The nanobody covers a patch on two helices and the adjoining loops of a response regulator from Cerasicoccus, possibly a single domain of the full protein. One helix offers small and aliphatic side chains alongside a histidine and a tyrosine, and the other carries charged groups. Every structure here is a prediction, and every binding outcome is inferred from those structures, with nothing measured.

Target: MSEIIVVDDDITMIRLVQLHLRRTKIKGHYFQNGAQCLHAATYLRPDLALLDYDLPDMKGTEIMAELRKLPGNENLPVLIFTARTSSELLPTIKGSGVSDVLTKPFSPTNLIRKIESLLPKE

Starting nanobody: EVQLVESGGGLVQPGGSLRLSCAASGYTGIPIINGWYRQAPGKGREFVAAIDSGGDTYYADSVKGRFTISRDNSKNTVYLQMNSLRAEDTAVYYCAALYEGPKPSYYWGQGTQVTVSS

Folding the sequences together gives this model.
């Protein structure tokens, strides 16, 4: 069973992801800020991290850097989703070592497809 | 600068007990969470146990019921009581802590060797 971490300060987005993951064999762990995510990452072994870029305490890319310091997470797949589409910021995010980026708004079907494509093959 | 120093490792027979300590210096306050990881020869590090600032505890399935994590805040020290030790518990044990700081960051100790052999 694959496990993922999901971080977004928007509870509606968390509920949307949770709803669509219920139809899958993927277990989600949901957090609303970077500190909560990193706390849980101390004892979780996620297969992928789905991170909002703008969070109250950290940027999603900063969370990615800290997650990848943990043993077994050096190559953790990271999907960043963001409402930011500026010609300056989006290429910077894509160049930061993330596995993929989704801009908001996005379809739930596309989100699930991207998650499944990034998860380690069994 | 934050420094974590592990101690209490050693050689013990199967079924025996050890208590590991992790003393923190260079930071005033309680970390968001302290964790213990271990690395056996030829393997990657794996999670063992953790305790957060609120006192909630977390354990890997392989150690539940045998290991107990605790913290003494007056000494900035985290303990791992290891009972009913098995050969599979042989590893270098590492302490980790997540501190809030300007941004949340992990810090690691240097490790202490635990060897379980008959």
């Amino acid at each position: 069973m694959s496990e993922i971490i999901v971080v977004d300060d928007d509870i509606t987005m968390i509920r949307l992801v949770q709803l669509h993951l219920r139809r899958t064999k993927i277990k989600g762990h949901y957090f609303q800020n970077g500190a909560q995510c990193l706390h849980a990452a101390t004892y979780l072994r996620p297969d992928l991290a789905l991170l909002d870029y703008d969070l109250p305490d950290m940027k999603g890319t900063e969370i990615m850097a800290e997650l990848r310091k943990l043993p077994g997470n050096e190559n953790l797949p990271v999907l960043i989703f963001t409402a930011r589409t500026s010609s300056e910021l989006l290429p910077t995010i894509k160049g930061s070592g993330v596995s993929d980026v989704l801009t908001k708004p996005f379809s739930p079907t596309n989100l699930i497809r991207k998650i499944e494509s990034l998860l380690p093959k069994e | 600068e934050v420094q974590l120093v592990e101690s209490g490792g050693g050689l013990v027979q199967p079924g025996g007990s050890l208590r590991l300590s992790c003393a923190a210096s260079g930071y005033t306050g309680i970390p968001i969470i302290n964790g213990w990881y271990r690395q056996a020869p030829g393997k990657g590090r794996e999670f063992v146990a953790a305790i957060d600032s609120g006192g909630d505890t977390y354990y890997a399935d392989s150690v539940k019921g045998r290991f107990t994590i605790s913290r003494d805040n007056s000494k900035n020290t985290v303990y791992l009581q290891m009972n009913s030790l098995r050969a599979e518990d042989t590893a270098v044990y590492y302490c980790a802590a997540l501190y809030e700081g300007p941004k949340p960051s992990y810090y690691w100790g240097q490790g202490t060797q635990v060897t379980v052999s008959s």

Numbering runs sequentially along each chain, without an antibody scheme. All mutations are in the nanobody, and each candidate is made from the current lead and compared with it. At the outset, CDR1 and CDR2 meet target H39, T42 and Y43, framework residues reach the target loop at L70 and P71, and CDR3 stretches from target A35 and L38 across to E62 and E66.

The first candidate carries S105K in CDR3, where the serine only grazes target E66. Predicted affinity rises, and this becomes the current lead. The lysine lies against E66, so its greater reach and its positive charge near an acidic residue probably help, although no salt bridge is seen.

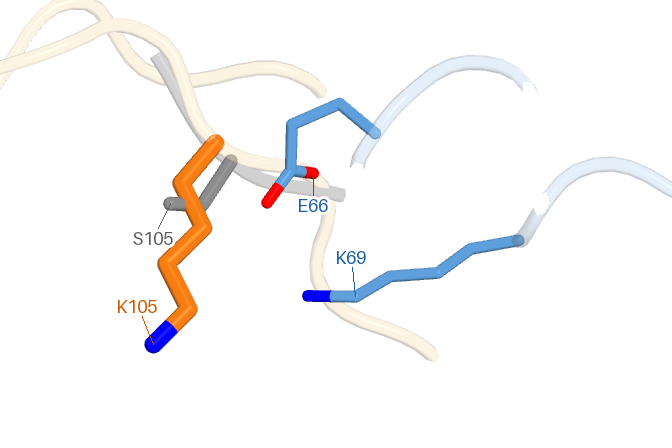
S105K beside target E66 and K69, with the old side chain in gray, the new one in orange and target residues in blue. Throughout, dashed lines are the polar contacts of just the one model drawn; the description keeps to bonds found in a majority of the models.

Next come I33R, Y58F and Y106T together. Nanobody I33 sits against target H39, T42 and Y43, and Y58 against H39 and Y43. Y106 contacts target L38, E66 and L70, hydrogen-bonding to T42 and the L38 backbone, and through its own backbone to E66. Computed binding goes down sharply, and the nanobody can no longer be placed reliably. A charge at the snug position 33 or the missing ring at 106 could each be responsible.

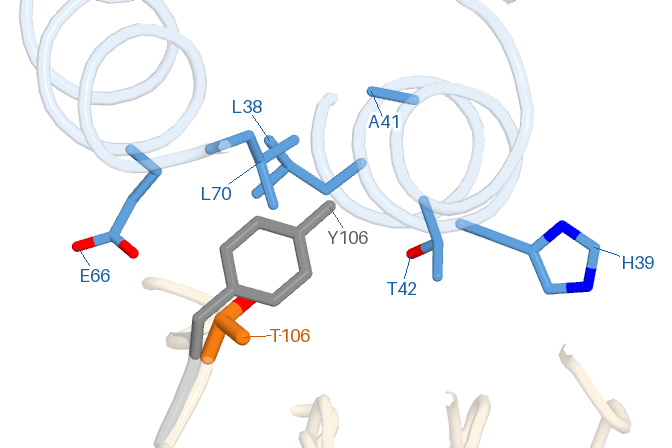
Y106T laid onto the lead's pose, near target L38, T42, E66 and L70.

D52V and L98V alter two neighbors of target H39: D52 in CDR2 hydrogen-bonds to it, and L98 in CDR3 touches both it and L38. The result is a large predicted loss, with no dependable structure. Valine cannot make the aspartate's hydrogen bond and has less reach than leucine, so either mutation may contribute.

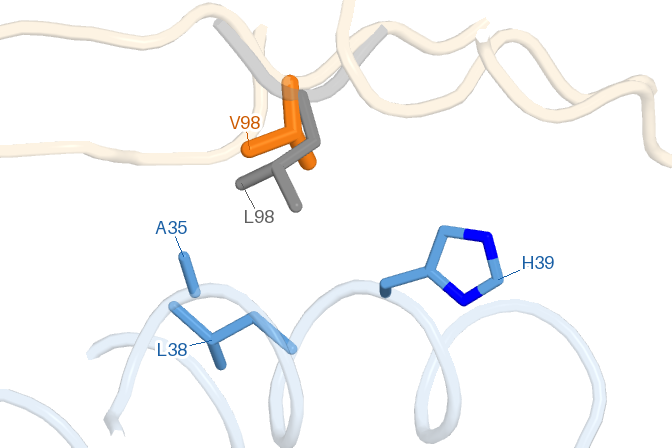
L98V superposed on the lead's pose, with target A35, L38 and H39.

A50V enlarges a CDR2 alanine that just brushes target T42. This candidate is far less likely to bind, by the model, and its position on the target becomes uncertain. So slight a contact does not explain the drop, though a branched side chain may be too bulky for the space beside target T42 and Y43.

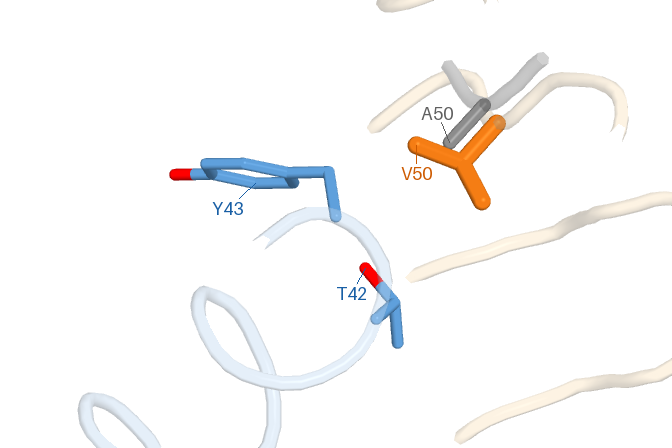
A50V next to target T42 and Y43.

I32F is paired with Y58L. The CDR1 isoleucine rests on target H39, and the tyrosine on H39 and Y43. Predicted affinity falls steeply, leaving no trustworthy pose. A phenyl ring at 32 might crowd the histidine, but its effect cannot be separated from that of the leucine.

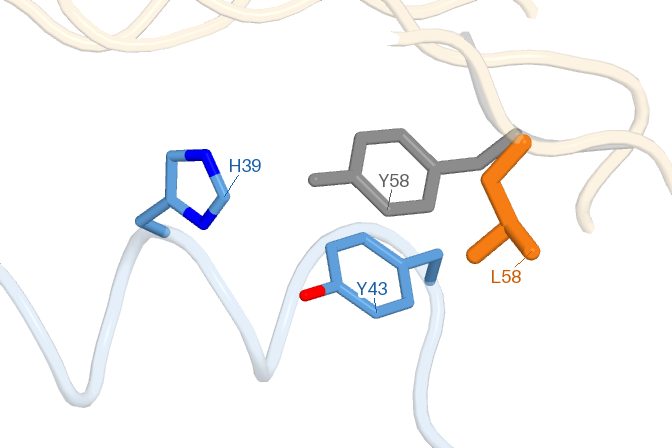
Y58L overlaid on the lead's pose, beside target H39 and Y43.

The same positions, both in contact with target H39, now receive small side chains in I32A and Y58S. The candidate underperforms badly in silico and has no well-defined binding mode. Trimming both residues may leave the histidine too little to nestle against, although the share of each is unknown.

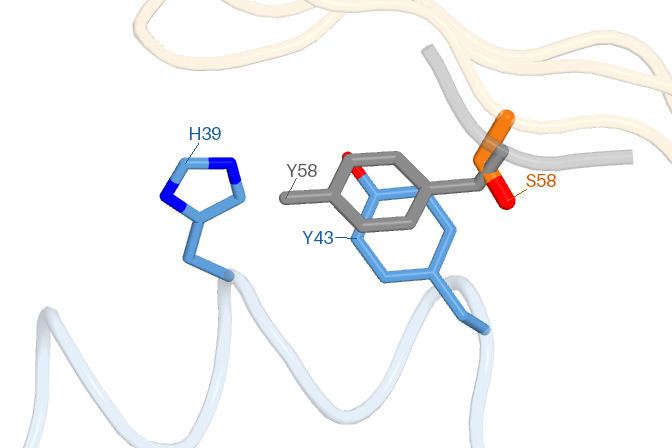
Y58S with target H39 and Y43.

P104L replaces the CDR3 proline that lies against target A35 and M58. Computed binding goes down by a wide margin. The leucine still reaches both residues, but nanobody K103 loses its salt bridge with target E62, and K105 comes away from E66. The proline's rigid backbone probably holds the loop so that the flanking lysines meet their glutamates.

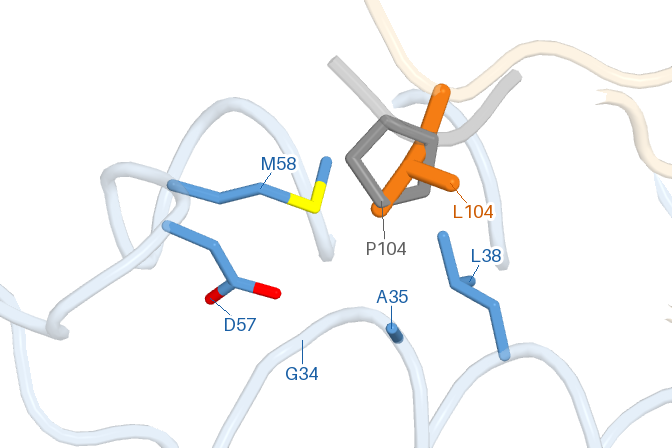
P104L among target G34, A35, L38, D57 and M58.

D52S, on its own, shortens the aspartate that touches and hydrogen-bonds to target H39. Predicted affinity falls, though less drastically than for the preceding candidate. Serine keeps the contact but not the hydrogen bond, suggesting that the carboxylate's reach or charge makes it the better partner for the imidazole.

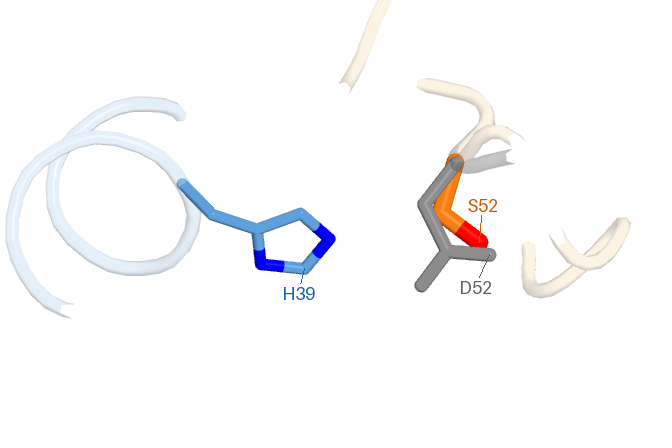
D52S facing target H39.

L98R, E100T and K105H all lie in CDR3. In the lead, L98 contacts target L38 and H39, E100 skims A35, and K105 leans on E66. The predicted loss is severe, and no reliable complex emerges. Arginine brings a charge to a hydrophobic contact, while histidine gives up the lysine's length and most of its charge, and either could be costly.

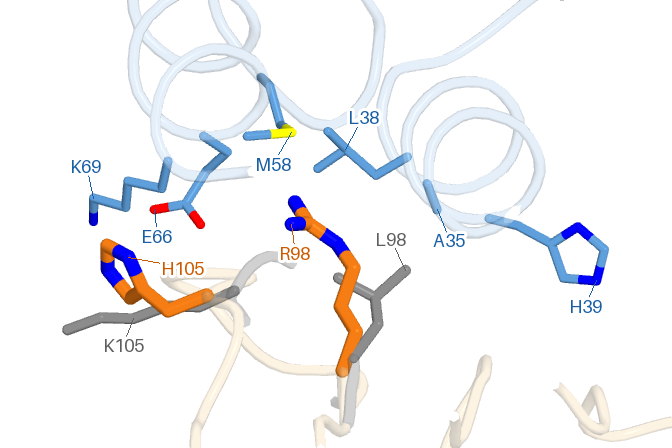
L98R and K105H laid onto the lead's pose, with target L38, H39, E66 and K69.

G35W puts the largest side chain in place of a CDR1 glycine that has only marginal contact with target T42. Computed binding is about unchanged, and the lead stays. The tryptophan settles against target T42 and L70, and nanobody W108 picks up target K69. However, nanobody Y37 and Y106 both lose their hydrogen bonds to T42, so the new packing seems to be offset by lost polar contacts.

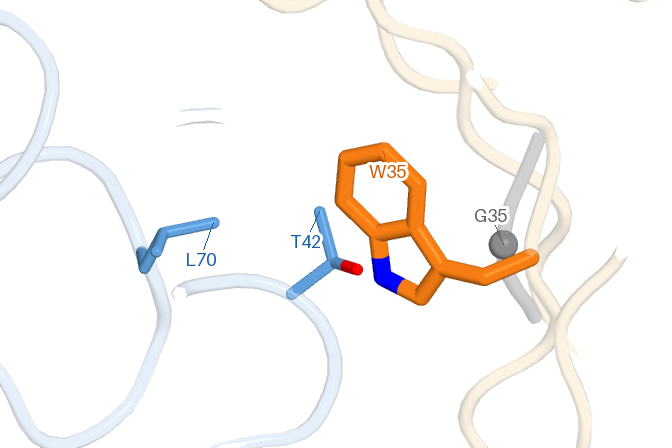
G35W by target T42 and L70.

I33W introduces tryptophan where the isoleucine fits among target H39, T42 and Y43. By the model, binding becomes much less likely, and the pose is unresolved. Because this is a single mutation, the loss can be assigned to position 33, where the indole is probably too large for a space lined by successive turns of the target helix.

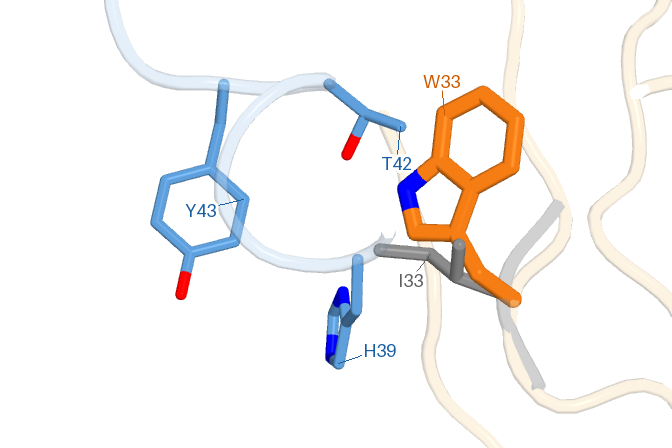
I33W amid target H39, T42 and Y43.

D52N and K105P change the hydrogen-bond partner of target H39 and the lysine lying along target E66. Predicted affinity falls a long way, with no credible placement of the nanobody. Asparagine removes the negative charge at 52, while proline removes the lysine contact and constrains the backbone next to Y106. Either or both may matter.

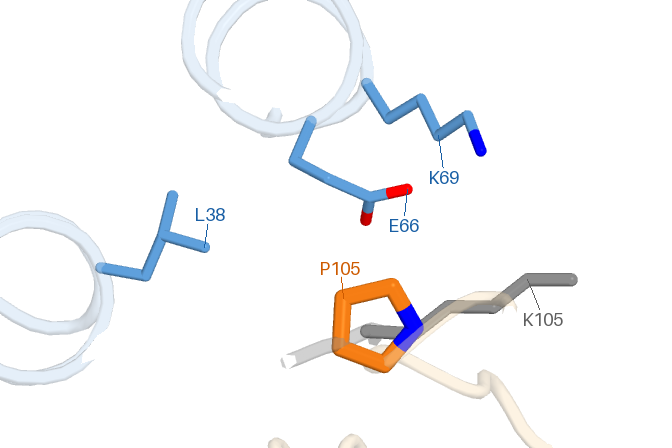
K105P superposed on the lead's pose, near target L38, E66 and K69.

E100Q comes with Y106F. The glutamate lightly touches target A35, while the tyrosine lies against L38, E66 and L70 and hydrogen-bonds to T42 and the L38 backbone. This candidate outperforms the lead in silico and replaces it. Phenylalanine keeps the ring contacts and the backbone hydrogen bond to target E66, showing that the hydroxyl's bonds are dispensable here, and glutamine still only skims A35. A plain ring may suit the leucines, or one less negative charge may help near the target's acidic residues, but neither mutation is tested alone.

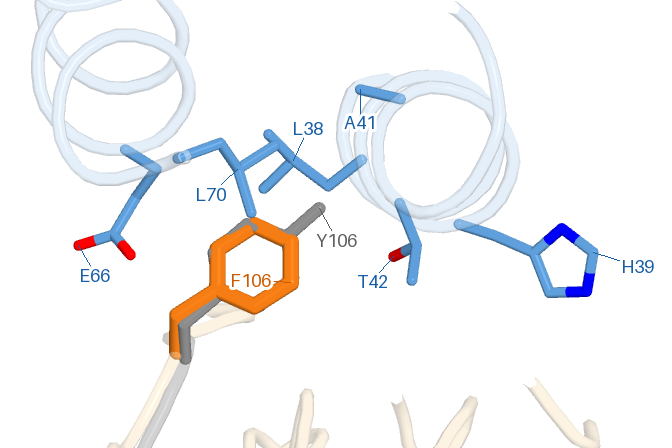
Y106F surrounded by target L38, T42, E66 and L70.

In CDR2, D56S changes a residue with no persistent target contact, and Y58G removes the ring that lies on target H39 and Y43. There is no appreciable predicted gain or loss, and neither mutation is kept. Both new residues graze target Y43, and nanobody A50 now meets it. Meanwhile nanobody Y37 loses its hydrogen bond to target T42, F106 its packing with E66, and W108 its contact with L70. A small shift of the interface apparently compensates for the ring, which cautions against blaming position 58 alone for the earlier losses.

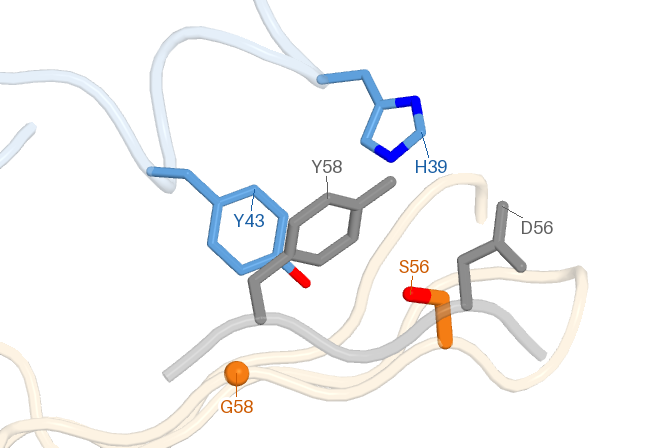
Y58G and D56S with target H39 and Y43.

I32Y, K103A and F106L are spread across the interface. Nanobody I32 touches target H39, K103 forms the salt bridge with E62, and F106 lies among L38, E66 and L70. Computed binding goes down heavily, and the docking is no longer reliable. Added bulk at 32, the missing charge pair and the loss of the ring at 106 are all plausible causes.

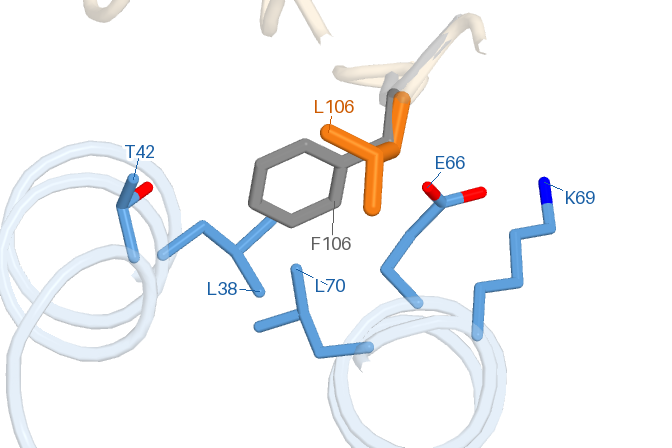
F106L overlaid on the lead's pose, with target L38, T42, E66 and L70.

G35S and L98P replace the glycine at the edge of target T42 and the leucine resting on target L38. The pair underperforms greatly in silico, with no convincing pose. Since position 35 tolerates even tryptophan, suspicion falls on the proline, which could distort the base of CDR3, but that remains an inference.

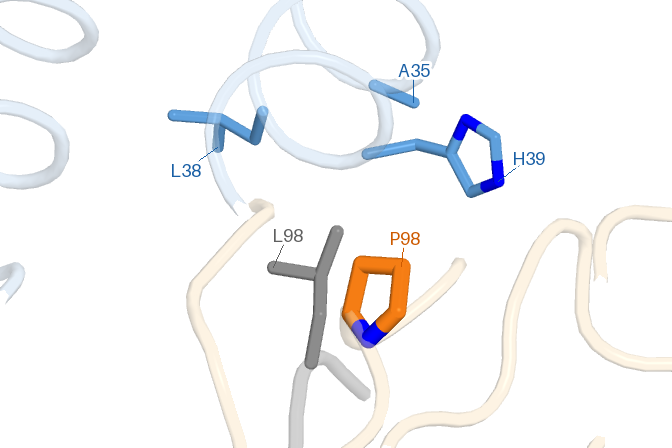
L98P near target A35, L38 and H39.

N34T in CDR1 joins S53D and D56S in CDR2, all at positions without lasting contact with the target. Predicted affinity rises, and all three mutations pass into a new lead. The new side chains make no steady contact either, so the interface does not explain the gain. An indirect effect on loop shape is possible.

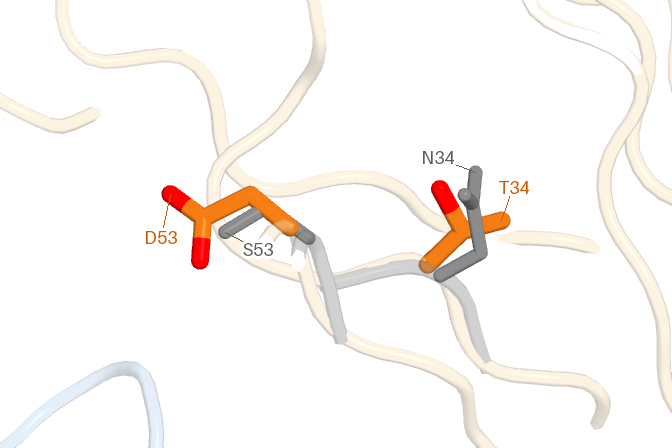
N34T and S53D, with no target residue close enough to be drawn.

T57S is combined with Y58G. The threonine has no regular partner on the target, while the tyrosine still covers target H39 and Y43. The candidate is about as likely to bind as the lead, by the model, and is not adopted. Both replacements brush target Y43, nanobody A50 comes against it, and nanobody Y37 loses its hydrogen bond to the target T42 backbone. The exchange again looks roughly even.

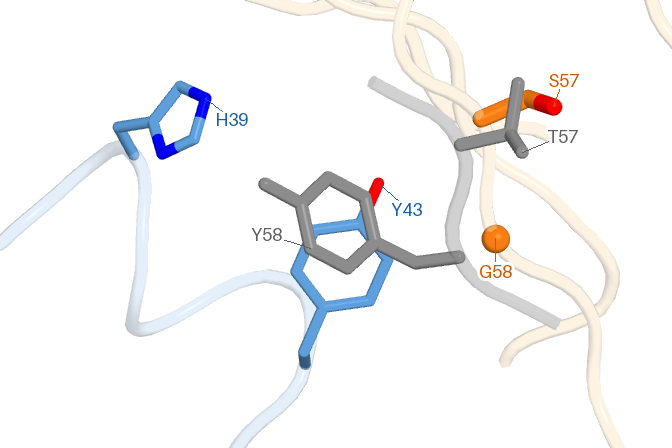
Y58G and T57S beside target H39 and Y43.

Another candidate combines I30N, at a CDR1 position with no stable target contact, with the same T57S and Y58G beside target H39 and Y43. Computed binding holds about level, so the lead is retained. N30 stays clear of the target, and S57 and G58 graze Y43. Nanobody A50 gains contact and a backbone hydrogen bond with target Y43, and L98 reaches H39. These gains seem to balance the loss of the Y37 bond to target T42, the F106 packing with E66 and the W108 contact with L70.

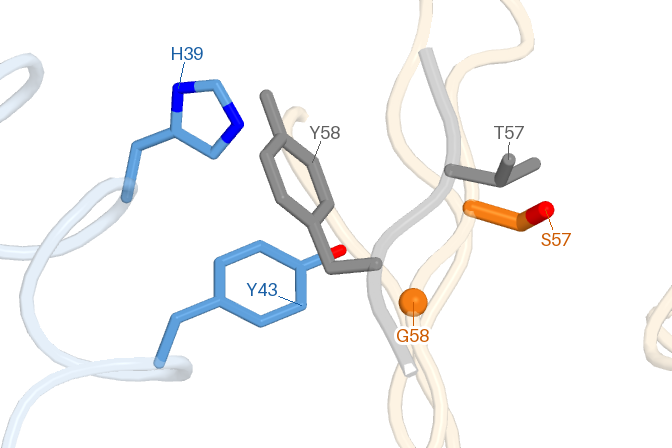
Y58G and T57S in the candidate that also carries I30N, with target H39 and Y43.

The best design overall carries N34T, S53D, D56S, E100Q, S105K and Y106F. Its predicted affinity is far above that of the start, and its interface is modelled with confidence.

Final nanobody: EVQLVESGGGLVQPGGSLRLSCAASGYTGIPIITGWYRQAPGKGREFVAAIDDGGSTYYADSVKGRFTISRDNSKNTVYLQMNSLRAEDTAVYYCAALYQGPKPKFYWGQGTQVTVSS

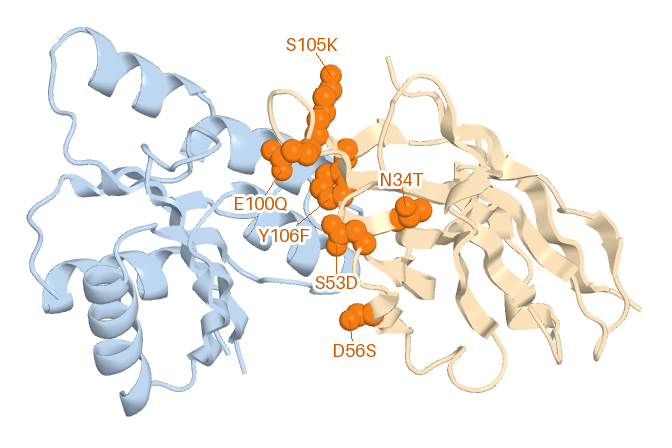
The final complex, with the target in pale blue, the nanobody in pale orange and the side chains that differ from the start as orange spheres.

Against target H39, T42 and Y43, the predictions favor a close fit of modest side chains: isoleucine at nanobody position 33, alanine at 50, and aspartate at 52 to hydrogen-bond the histidine. I32 and L98 are best kept, although their replacements were only tried alongside other mutations. Y58 can give way to glycine in the combinations tried, and G35 to tryptophan, but neither brings a predicted gain. The framework residues Y37, R45, F47 and W108, never varied, complete the contact with target T42, Y43, L70 and P71.

In CDR3, the predictions favor proline at 104 against target A35 and M58, flanked by lysines at 103 and 105 that meet target E62 and E66. They also favor an aromatic ring at 106 between target L38 and L70, with no need for a hydroxyl. The clearest things to avoid are extra bulk at 33 or 50, giving up the hydrogen bond at 52, and replacing the proline that appears to keep CDR3 aligned with the target's glutamates.